# Shaping a nanobody against ClpS

The target is the ATP-dependent Clp protease adapter protein ClpS: MGLMNSATLPRADEDVDTRRAPETPWQTVVWNDPVNLMSYVTHVFRTYFGFSAQRAESLMLAVHHEGHAVVAEGAREQMELHVHAMHDYGLSATVRKAPE

The starting binder is a nanobody: QVQLQESGGGLVQAGGSLRLSCAASGNISSDDIMGWYRQAPGKEREFVAGINWRGITIYADSVKGRFTISRDNAKNTVYLQMNSLKPEDTAVYYCAVFERRPDGVGGAASYWGQGTQVTVSS

Here is the predicted structure of the unmutated complex.
């Protein structure tokens, strides 16, 4: 007996309607960098992303204490744009596919 | 519902200039992020330039100093001024619009144009 292929995991018609659906989630990850001051990182998060002071500080603390933080999620190309922006500010950043 | 129309592509000699335009119609927010991407034959689509809702501009290293992105919020139009064009700039150029999510969380919708050909001859 061959492996039963249910073929029902994704519906084709659900996948076709992507004009309204969010893209497969990708993430912009900012990594800890011992060169940059914590206050500078907070400033970048406020200035570029428009985060509140509390959100920007929380994310900066995650970068400092956890070594990284997810700062944005969405389409791969948008996350790549954010990585370019972070590099312009002198921060270390990458794009990754969101974990499940 | 959201439609993007690119214009301004064509054939140009190396060293020349072109100005691309992308007009967005439909339910577009002034908070959306707009950008340009390009794809040459046999290569992956790559980032060229972007502009966010605050007017912050971002450029790929390969185009810095030669390309300038700008937007007209009243017309929901983004422009790409391309100067000092090189044969390696030959590609189909795509306009993109990304919904801004204020909290930065969740899947934001993205919209793409049909593309416009830019060909730079030596």
């Amino acid at each position: 007996m061959g492996l039963m292929n249910s073929a029902t995991l994704p519906r084709a018609d659900e996948d076709v309607d992507t004009r309204r659906a969010p893209e497969t989630p990708w993430q912009t990850v900012v990594w800890n960098d011992p060169v940059n001051l914590m206050s500078y990182v907070t400033h970048v998060f406020r200035t570029y992303f428009g985060f509140s002071a509390q959100r920007a500080e929380s994310l900066m603390l995650a970068v400092h204490h956890e070594g990284h933080a997810v700062v944005a999620e969405g389409a791969r190309e948008q996350m790549e744009l954010h990585v370019h922006a972070m590099h312009d500010y002198g921060l270390s950043a990458t794009v990754r596919k969101a974990p499940e | 519902q959201v439609q993007l129309q690119e214009s301004g592509g064509g054939l140009v000699q190396a060293g020349g200039s072109l100005r691309l335009s992308c007009a967005a119609s439909g339910n577009i927010s002034s908070d959306d992020i707009m950008g340009w991407y390009r794809q040459a034959p046999g290569k992956e689509r790559e980032f060229v330039a972007g502009i966010n809702w605050r007017g912050i501009t971002i450029y790929a290293d390969s185009v810095k100093g030669r390309f300038t992105i700008s937007r007209d919020n009243a017309k929901n139009t983004v422009y790409l001024q391309m100067n000092s064009l090189k044969p390696e700039d030959t590609a189909v150029y795509y306009c993109a619009v990304f919904e801004r999510r204020p909290d930065g969380v969740g899947g934001a919708a993205s919209y793409w144009g049909q593309g416009t050909q830019v060909t730079v001859s030596s």

The site is largely helical. The binder's Ile33, Phe47 and Ile58 gather around the target's Leu81, its Tyr37, Phe98 and Trp112 meet Glu77, and its Lys64 forms a salt bridge with Asp88. Numbering runs sequentially along each chain, not by an antibody scheme.

All structures and binding outcomes here are computed predictions, with nothing measured in an assay. Each design is built on, and compared with, the best so far, called the incumbent.

## 1. What does I33H + R54P + E99T do?

It brings a large predicted loss. The binder's Ile33, in CDR1, rested against the target's Leu81, while Arg54 and Glu99 made only glancing contacts. The variant has no reliable placement on ClpS. Putting polar histidine beside a leucine may be costly, but the changes cannot be separated.

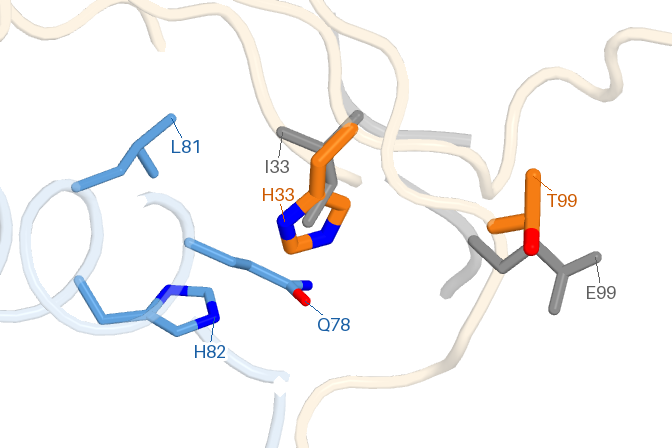
I33H and E99T, laid onto the earlier pose near Gln78, Leu81 and His82, with old side chains gray, new ones orange and target residues blue. Throughout, dashed lines are the polar contacts of just the one model drawn; only those that persist from model to model count as bonds in the text.

## 2. How does Y59L + G107N + Y111S fare?

Binding is predicted to weaken sharply. The binder's Tyr59 only brushed the target's His84 and Asp88, Gly107 grazed Pro22, and Tyr111 grazed Arg19. Such light contacts do not explain why the modelled complex becomes uncertain.

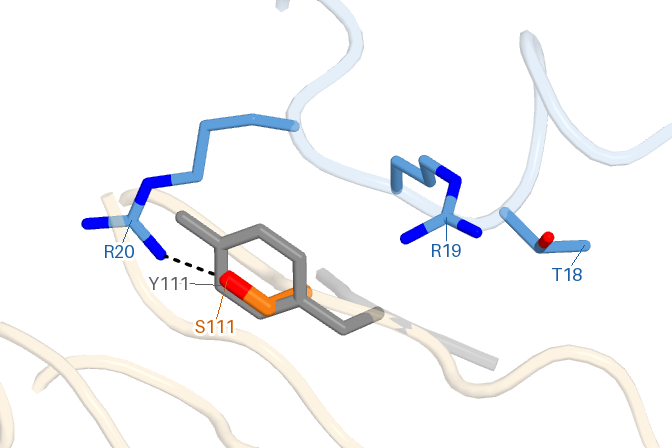
Y111S near the target's Thr18, Arg19 and Arg20.

## 3. What comes of I58T + G107P?

The pair gives a predicted gain and becomes the incumbent. In CDR2, Thr58 keeps isoleucine's contacts with the target's Leu81, His84 and Ala85 and adds a hydrogen bond to Asp88. Threonine's methyl and hydroxyl plausibly suit this border between greasy and charged surface.

In CDR3, Pro107 lightly meets the target's Pro25 and Glu73, and the binder's Arg100 gains a bond to the Gly50 backbone of ClpS. Either change could contribute.

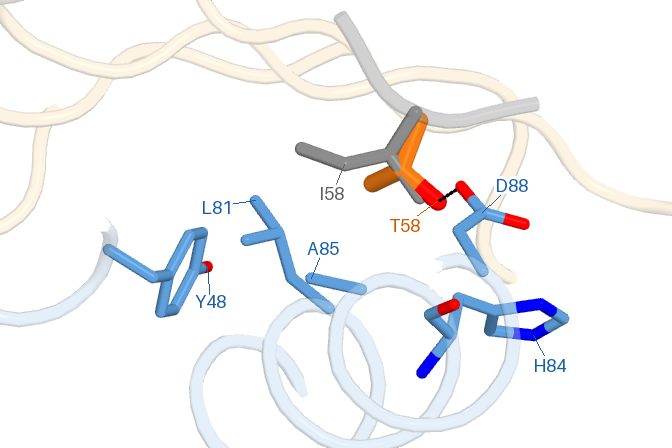
I58T among the target's Tyr48, Leu81, His84, Ala85 and Asp88.

## 4. What happens with I33K?

The predicted loss is large. Lysine replaces the isoleucine lying against the target's Leu81, and no dependable binding arrangement remains. This hydrophobic contact probably has no way to accommodate a charge.

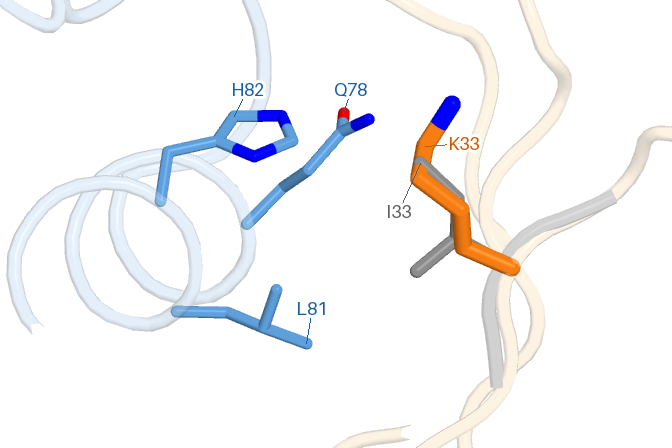
I33K, laid onto the earlier pose near the target's Gln78, Leu81 and His82.

## 5. What is the effect of G50V?

It is predicted to weaken binding greatly. The binder's Gly50, in CDR2, just reached the target's Leu81, and with valine the complex cannot be placed reliably. Glycine may leave room that Leu81 or neighbouring binder residues need, so even a hydrophobic addition could crowd the interface.

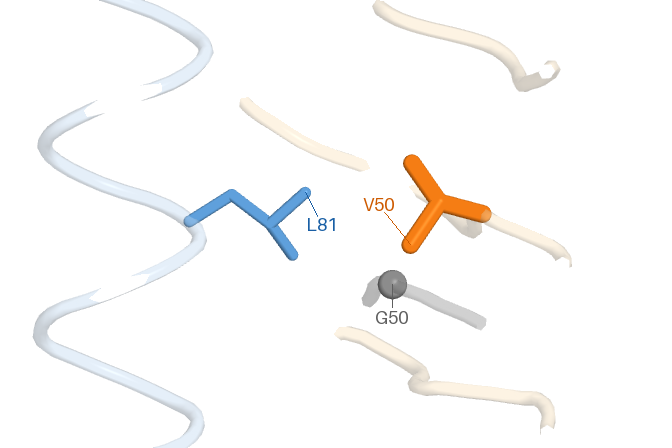
G50V beside the target's Leu81.

## 6. Where does Y111R lead?

Predicted binding is about unchanged, and the incumbent stays. The binder's Tyr111, in CDR3, lay against the target's Arg19, whereas arginine only skims Val16, Thr18 and Arg19. The binder's Thr58 gains a bond to the Ala85 backbone as its Arg100 loses the one to Gly50. The aromatic ring seems dispensable here.

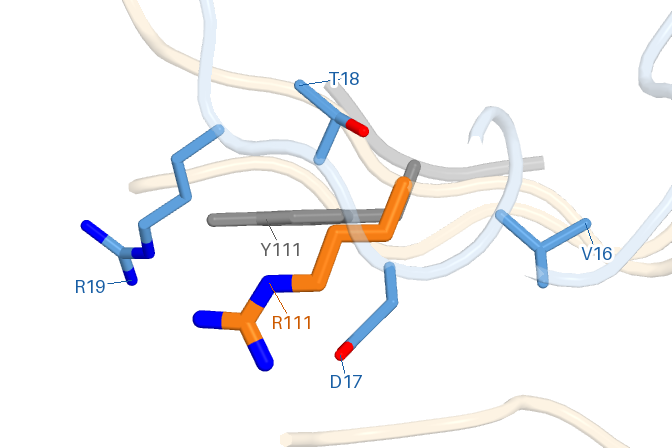
Y111R near the target's Val16, Asp17, Thr18 and Arg19.

## 7. How does W53G + V105I + A108G compare?

This combination is predicted to strengthen binding and is carried forward. The binder gives up Trp53's contact with the target's Gly50 and Ala108's faint ones with Glu73, Gly74 and Gln78. None of the new residues touches ClpS consistently.

The binder shifts, however, and its Thr58 and Arg100 gain hydrogen bonds to the target backbone at Ala85 and Phe49, respectively. Less bulk may let it settle better, though no single change can be credited.

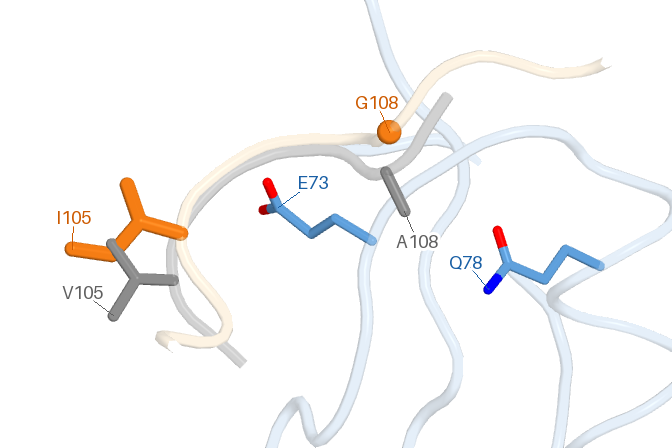
A108G and V105I, with the target's Glu73 and Gln78.

## 8. What does R100H do?

A predicted gain makes this design the incumbent. In CDR3, Arg100's hydrogen bond to the backbone of the target's Phe49 gives way to a faint histidine contact. The binder repositions, and its Asp103 gains a hydrogen bond to the target's Ser52. The benefit is probably indirect, through the way the loop sits.

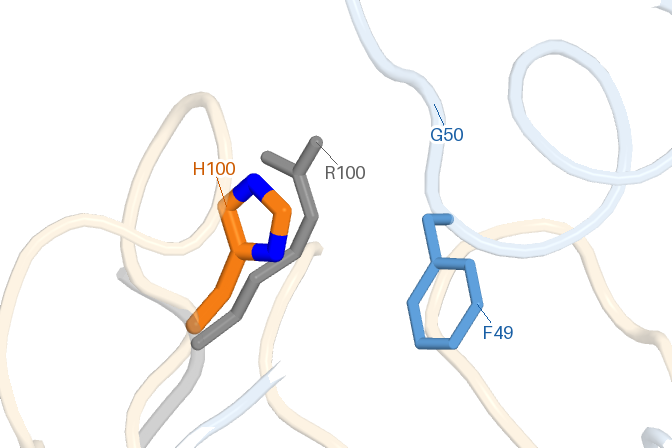
R100H near the target's Phe49 and Gly50.

## 9. What comes of T58V + P107F?

The result is a predicted loss. The binder's Thr58 had hydrogen bonds to the target's Asp88 and the backbone of His84 and Ala85. Valine, similar in shape but lacking a hydroxyl, loses these along with the Leu81 contact. Phe107 keeps the target's Pro25 but loses Glu73, and the binder moves. The missing bonds are a plausible cause, though not an isolated one.

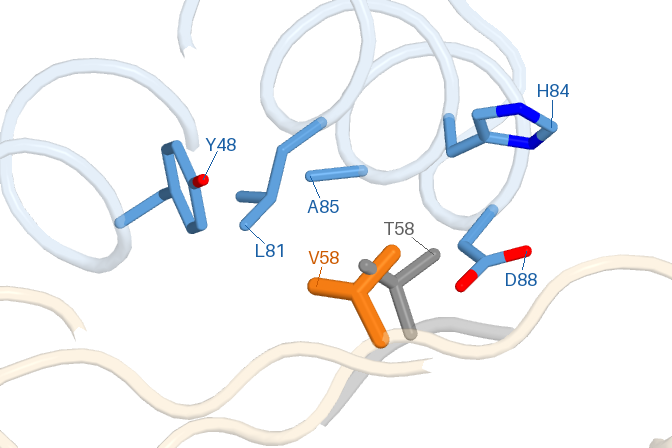
T58V among the target's Tyr48, Leu81, His84, Ala85 and Asp88.

## 10. How does N52Y + I56P + F98L fare?

Predicted binding falls steeply. The binder's Asn52 bonded to the backbone of the target's Tyr48, Ile56 lay against Thr47 and Tyr48, and Phe98 covered Glu77 and Gln78. With all these altered, no trustworthy arrangement emerges. Added bulk at 52, a constrained backbone at 56 or the missing ring at 98 could each be responsible.

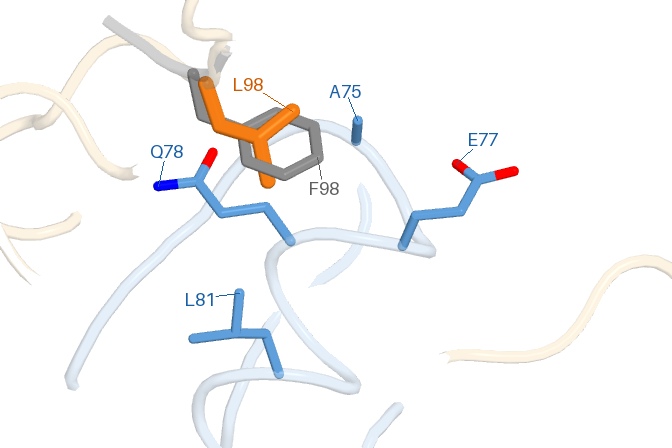
F98L, laid onto the earlier pose near the target's Ala75, Glu77, Gln78 and Leu81.

## 11. What happens with T58S + F98W?

Together they are predicted to weaken binding severely. The binder's Ser58 retains a hydroxyl, yet loses threonine's hydrogen bonds and its contact with the target's Leu81. Trp98 still meets Glu77 and Gln78 and now reaches Leu81.

The binder shifts, losing Asp103's contacts with the Ser52 and Arg55 side chains and Pro107's with Glu73. The larger ring may displace it, or threonine's methyl may be needed to position the hydroxyl.

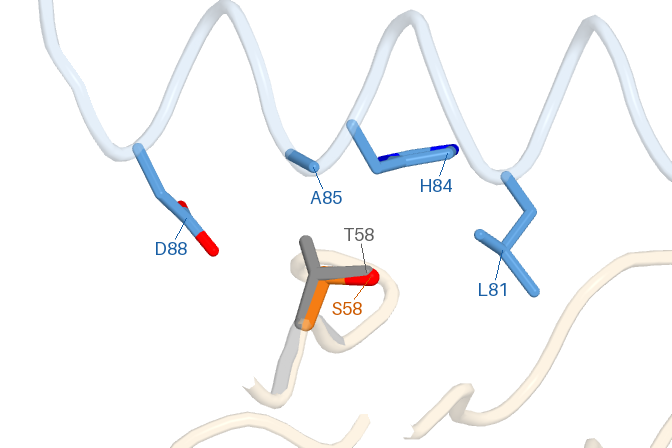
T58S, with the old binder laid onto the new pose, near the target's Leu81, His84, Ala85 and Asp88.

## 12. What is the effect of M34F?

Predicted binding holds level, so the change is not kept. Methionine and phenylalanine at this CDR1 position both merely graze the target's Leu81, suggesting that the side chain contributes little to the interface.

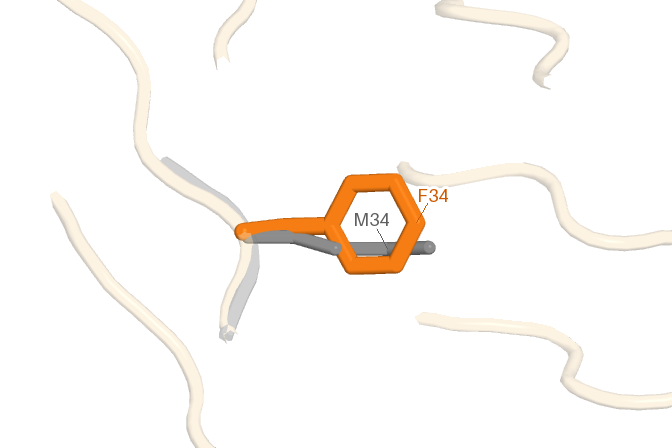
M34F, with the old binder laid onto the new pose and no target residue close enough to draw.

## 13. Where does D103S + S110D lead?

It leads to a predicted loss. The binder's Asp103, in CDR3, hydrogen-bonded to the target's Ser52 and, through its backbone, to Arg55. Serine only brushes Phe51 and Arg55. As the binder shifts, its Asp110 settles against Ala75 and its Tyr111 against Thr18. These additions apparently fail to make up for the lost bonds, although Asp110's charge could itself be unfavorable.

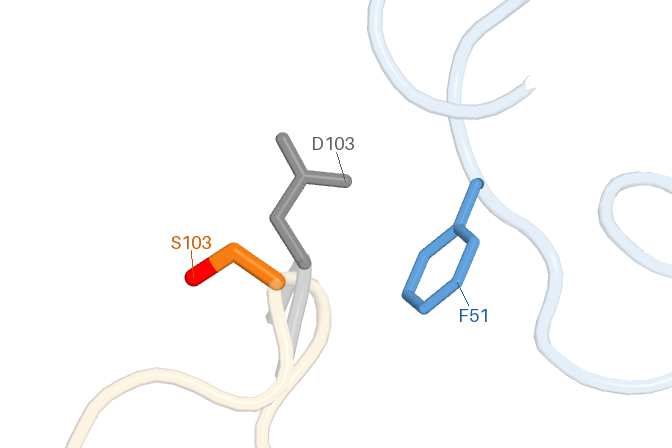
D103S, with the old binder laid onto the new pose, near the target's Phe51.

## 14. How does I56R + S110G compare?

A large predicted loss follows. The binder's Ile56, in CDR2, nestled against the target's Thr47 and Tyr48, while Ser110 scarcely reached Ala75. The variant finds no convincing position. A long, charged arginine on that nonpolar contact is the likelier culprit, but it is not tested alone.

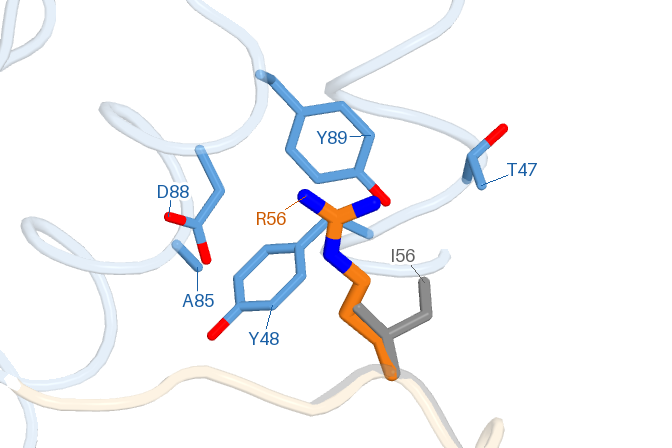
I56R, laid onto the earlier pose near the target's Thr47, Tyr48, Ala85, Asp88 and Tyr89.

## 15. What does P107A do?

It makes no clear difference to predicted binding, and proline stays. The binder's Pro107 sat against the target's Pro25 and Glu73, whereas alanine, in a shifted complex, skims Glu73 and Gly74. Proline's ring therefore looks optional, which hints that Thr58 mattered more in design 3.

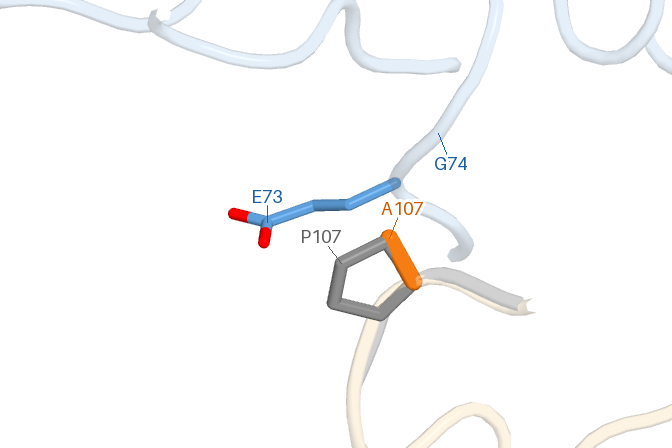
P107A, with the old binder laid onto the new pose, near the target's Glu73 and Gly74.

## 16. What comes of H100V?

Predicted binding is much the same, and the incumbent remains. Valine drops histidine's faint contact with the target's Phe49, and the binder moves. Its Asp103 loses the Ser52 bonds and its side-on contact with Arg55, but its Arg54 bonds to the Tyr48 and Phe49 backbone and its Ile105 meets Arg55. These contacts seem to compensate for one another.

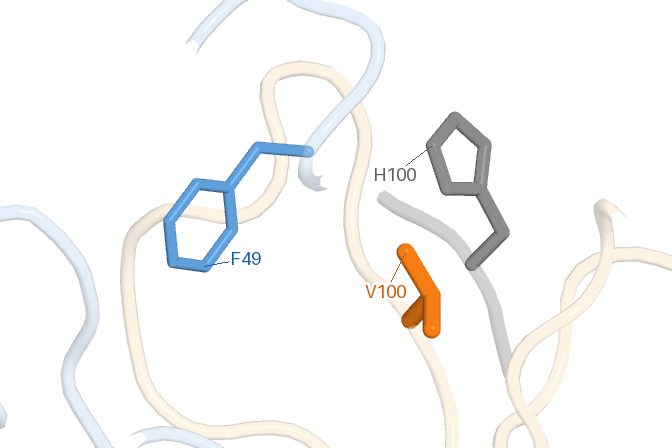
H100V near the target's Phe49.

## 17. How does I33P + T58I fare?

Binding is predicted to weaken greatly. The binder's Pro33 loses the target's Leu81 and only grazes Gln78. Ile58 keeps contact with Leu81, His84 and Ala85 but lacks threonine's hydrogen bonds. A new backbone bond from the binder's Val2 to the target's Thr18 does not rescue the design, and both changes may share the blame.

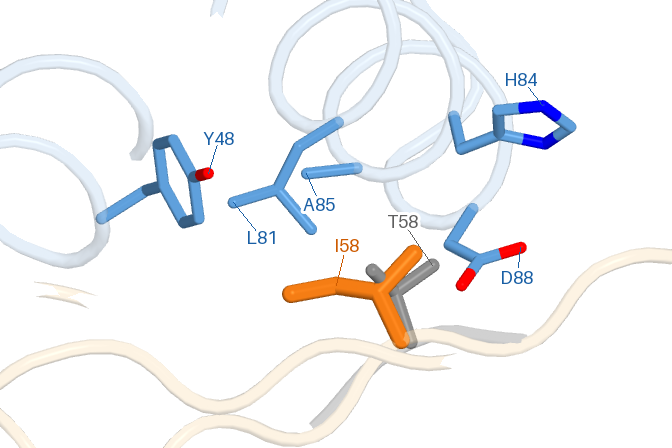
T58I, with the old binder laid onto the new pose, among the target's Tyr48, Leu81, His84, Ala85 and Asp88.

## Which design comes out best?

Design 8 does, carrying W53G + I58T + R100H + V105I + G107P + A108G. It has a confidently modelled interface and a large predicted gain over the start.

Its sequence is: QVQLQESGGGLVQAGGSLRLSCAASGNISSDDIMGWYRQAPGKEREFVAGINGRGITTYADSVKGRFTISRDNAKNTVYLQMNSLKPEDTAVYYCAVFEHRPDGIGPGASYWGQGTQVTVSS

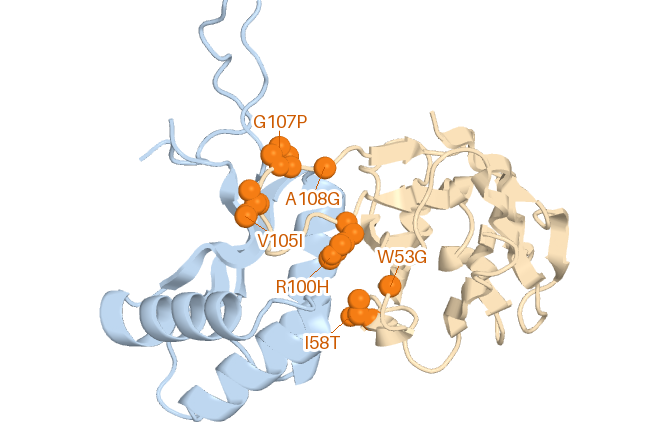
The final complex, with the target pale blue, the binder pale orange and side chains that differ from the start as orange spheres.

## What does ClpS want from a binder?

The predictions favor hydrophobic cover for the target's Leu81 from the binder's Ile33 and Phe47, with glycine kept at binder position 50. Position 58 does best with threonine, which combines nonpolar contact with hydrogen bonds to the target's His84, Ala85 and Asp88, while the binder's Lys64 supplies a salt bridge to Asp88.

The best model also sets the binder's aromatic Tyr37, Phe98 and Trp112 around the target's Glu77, and its polar Asn52 and nonpolar Ile56 against Tyr48. The binder's Asp103 provides hydrogen bonds around the target's Ser52 and Arg55, though other contacts can apparently stand in. Binder positions 34, 100, 107 and 111 tolerate some variation.

The clearest things to avoid are a charge at binder position 33 and added bulk at 50. On the evidence of combined changes only, the predictions also disfavor proline or arginine at 56 and giving up Thr58 or Phe98.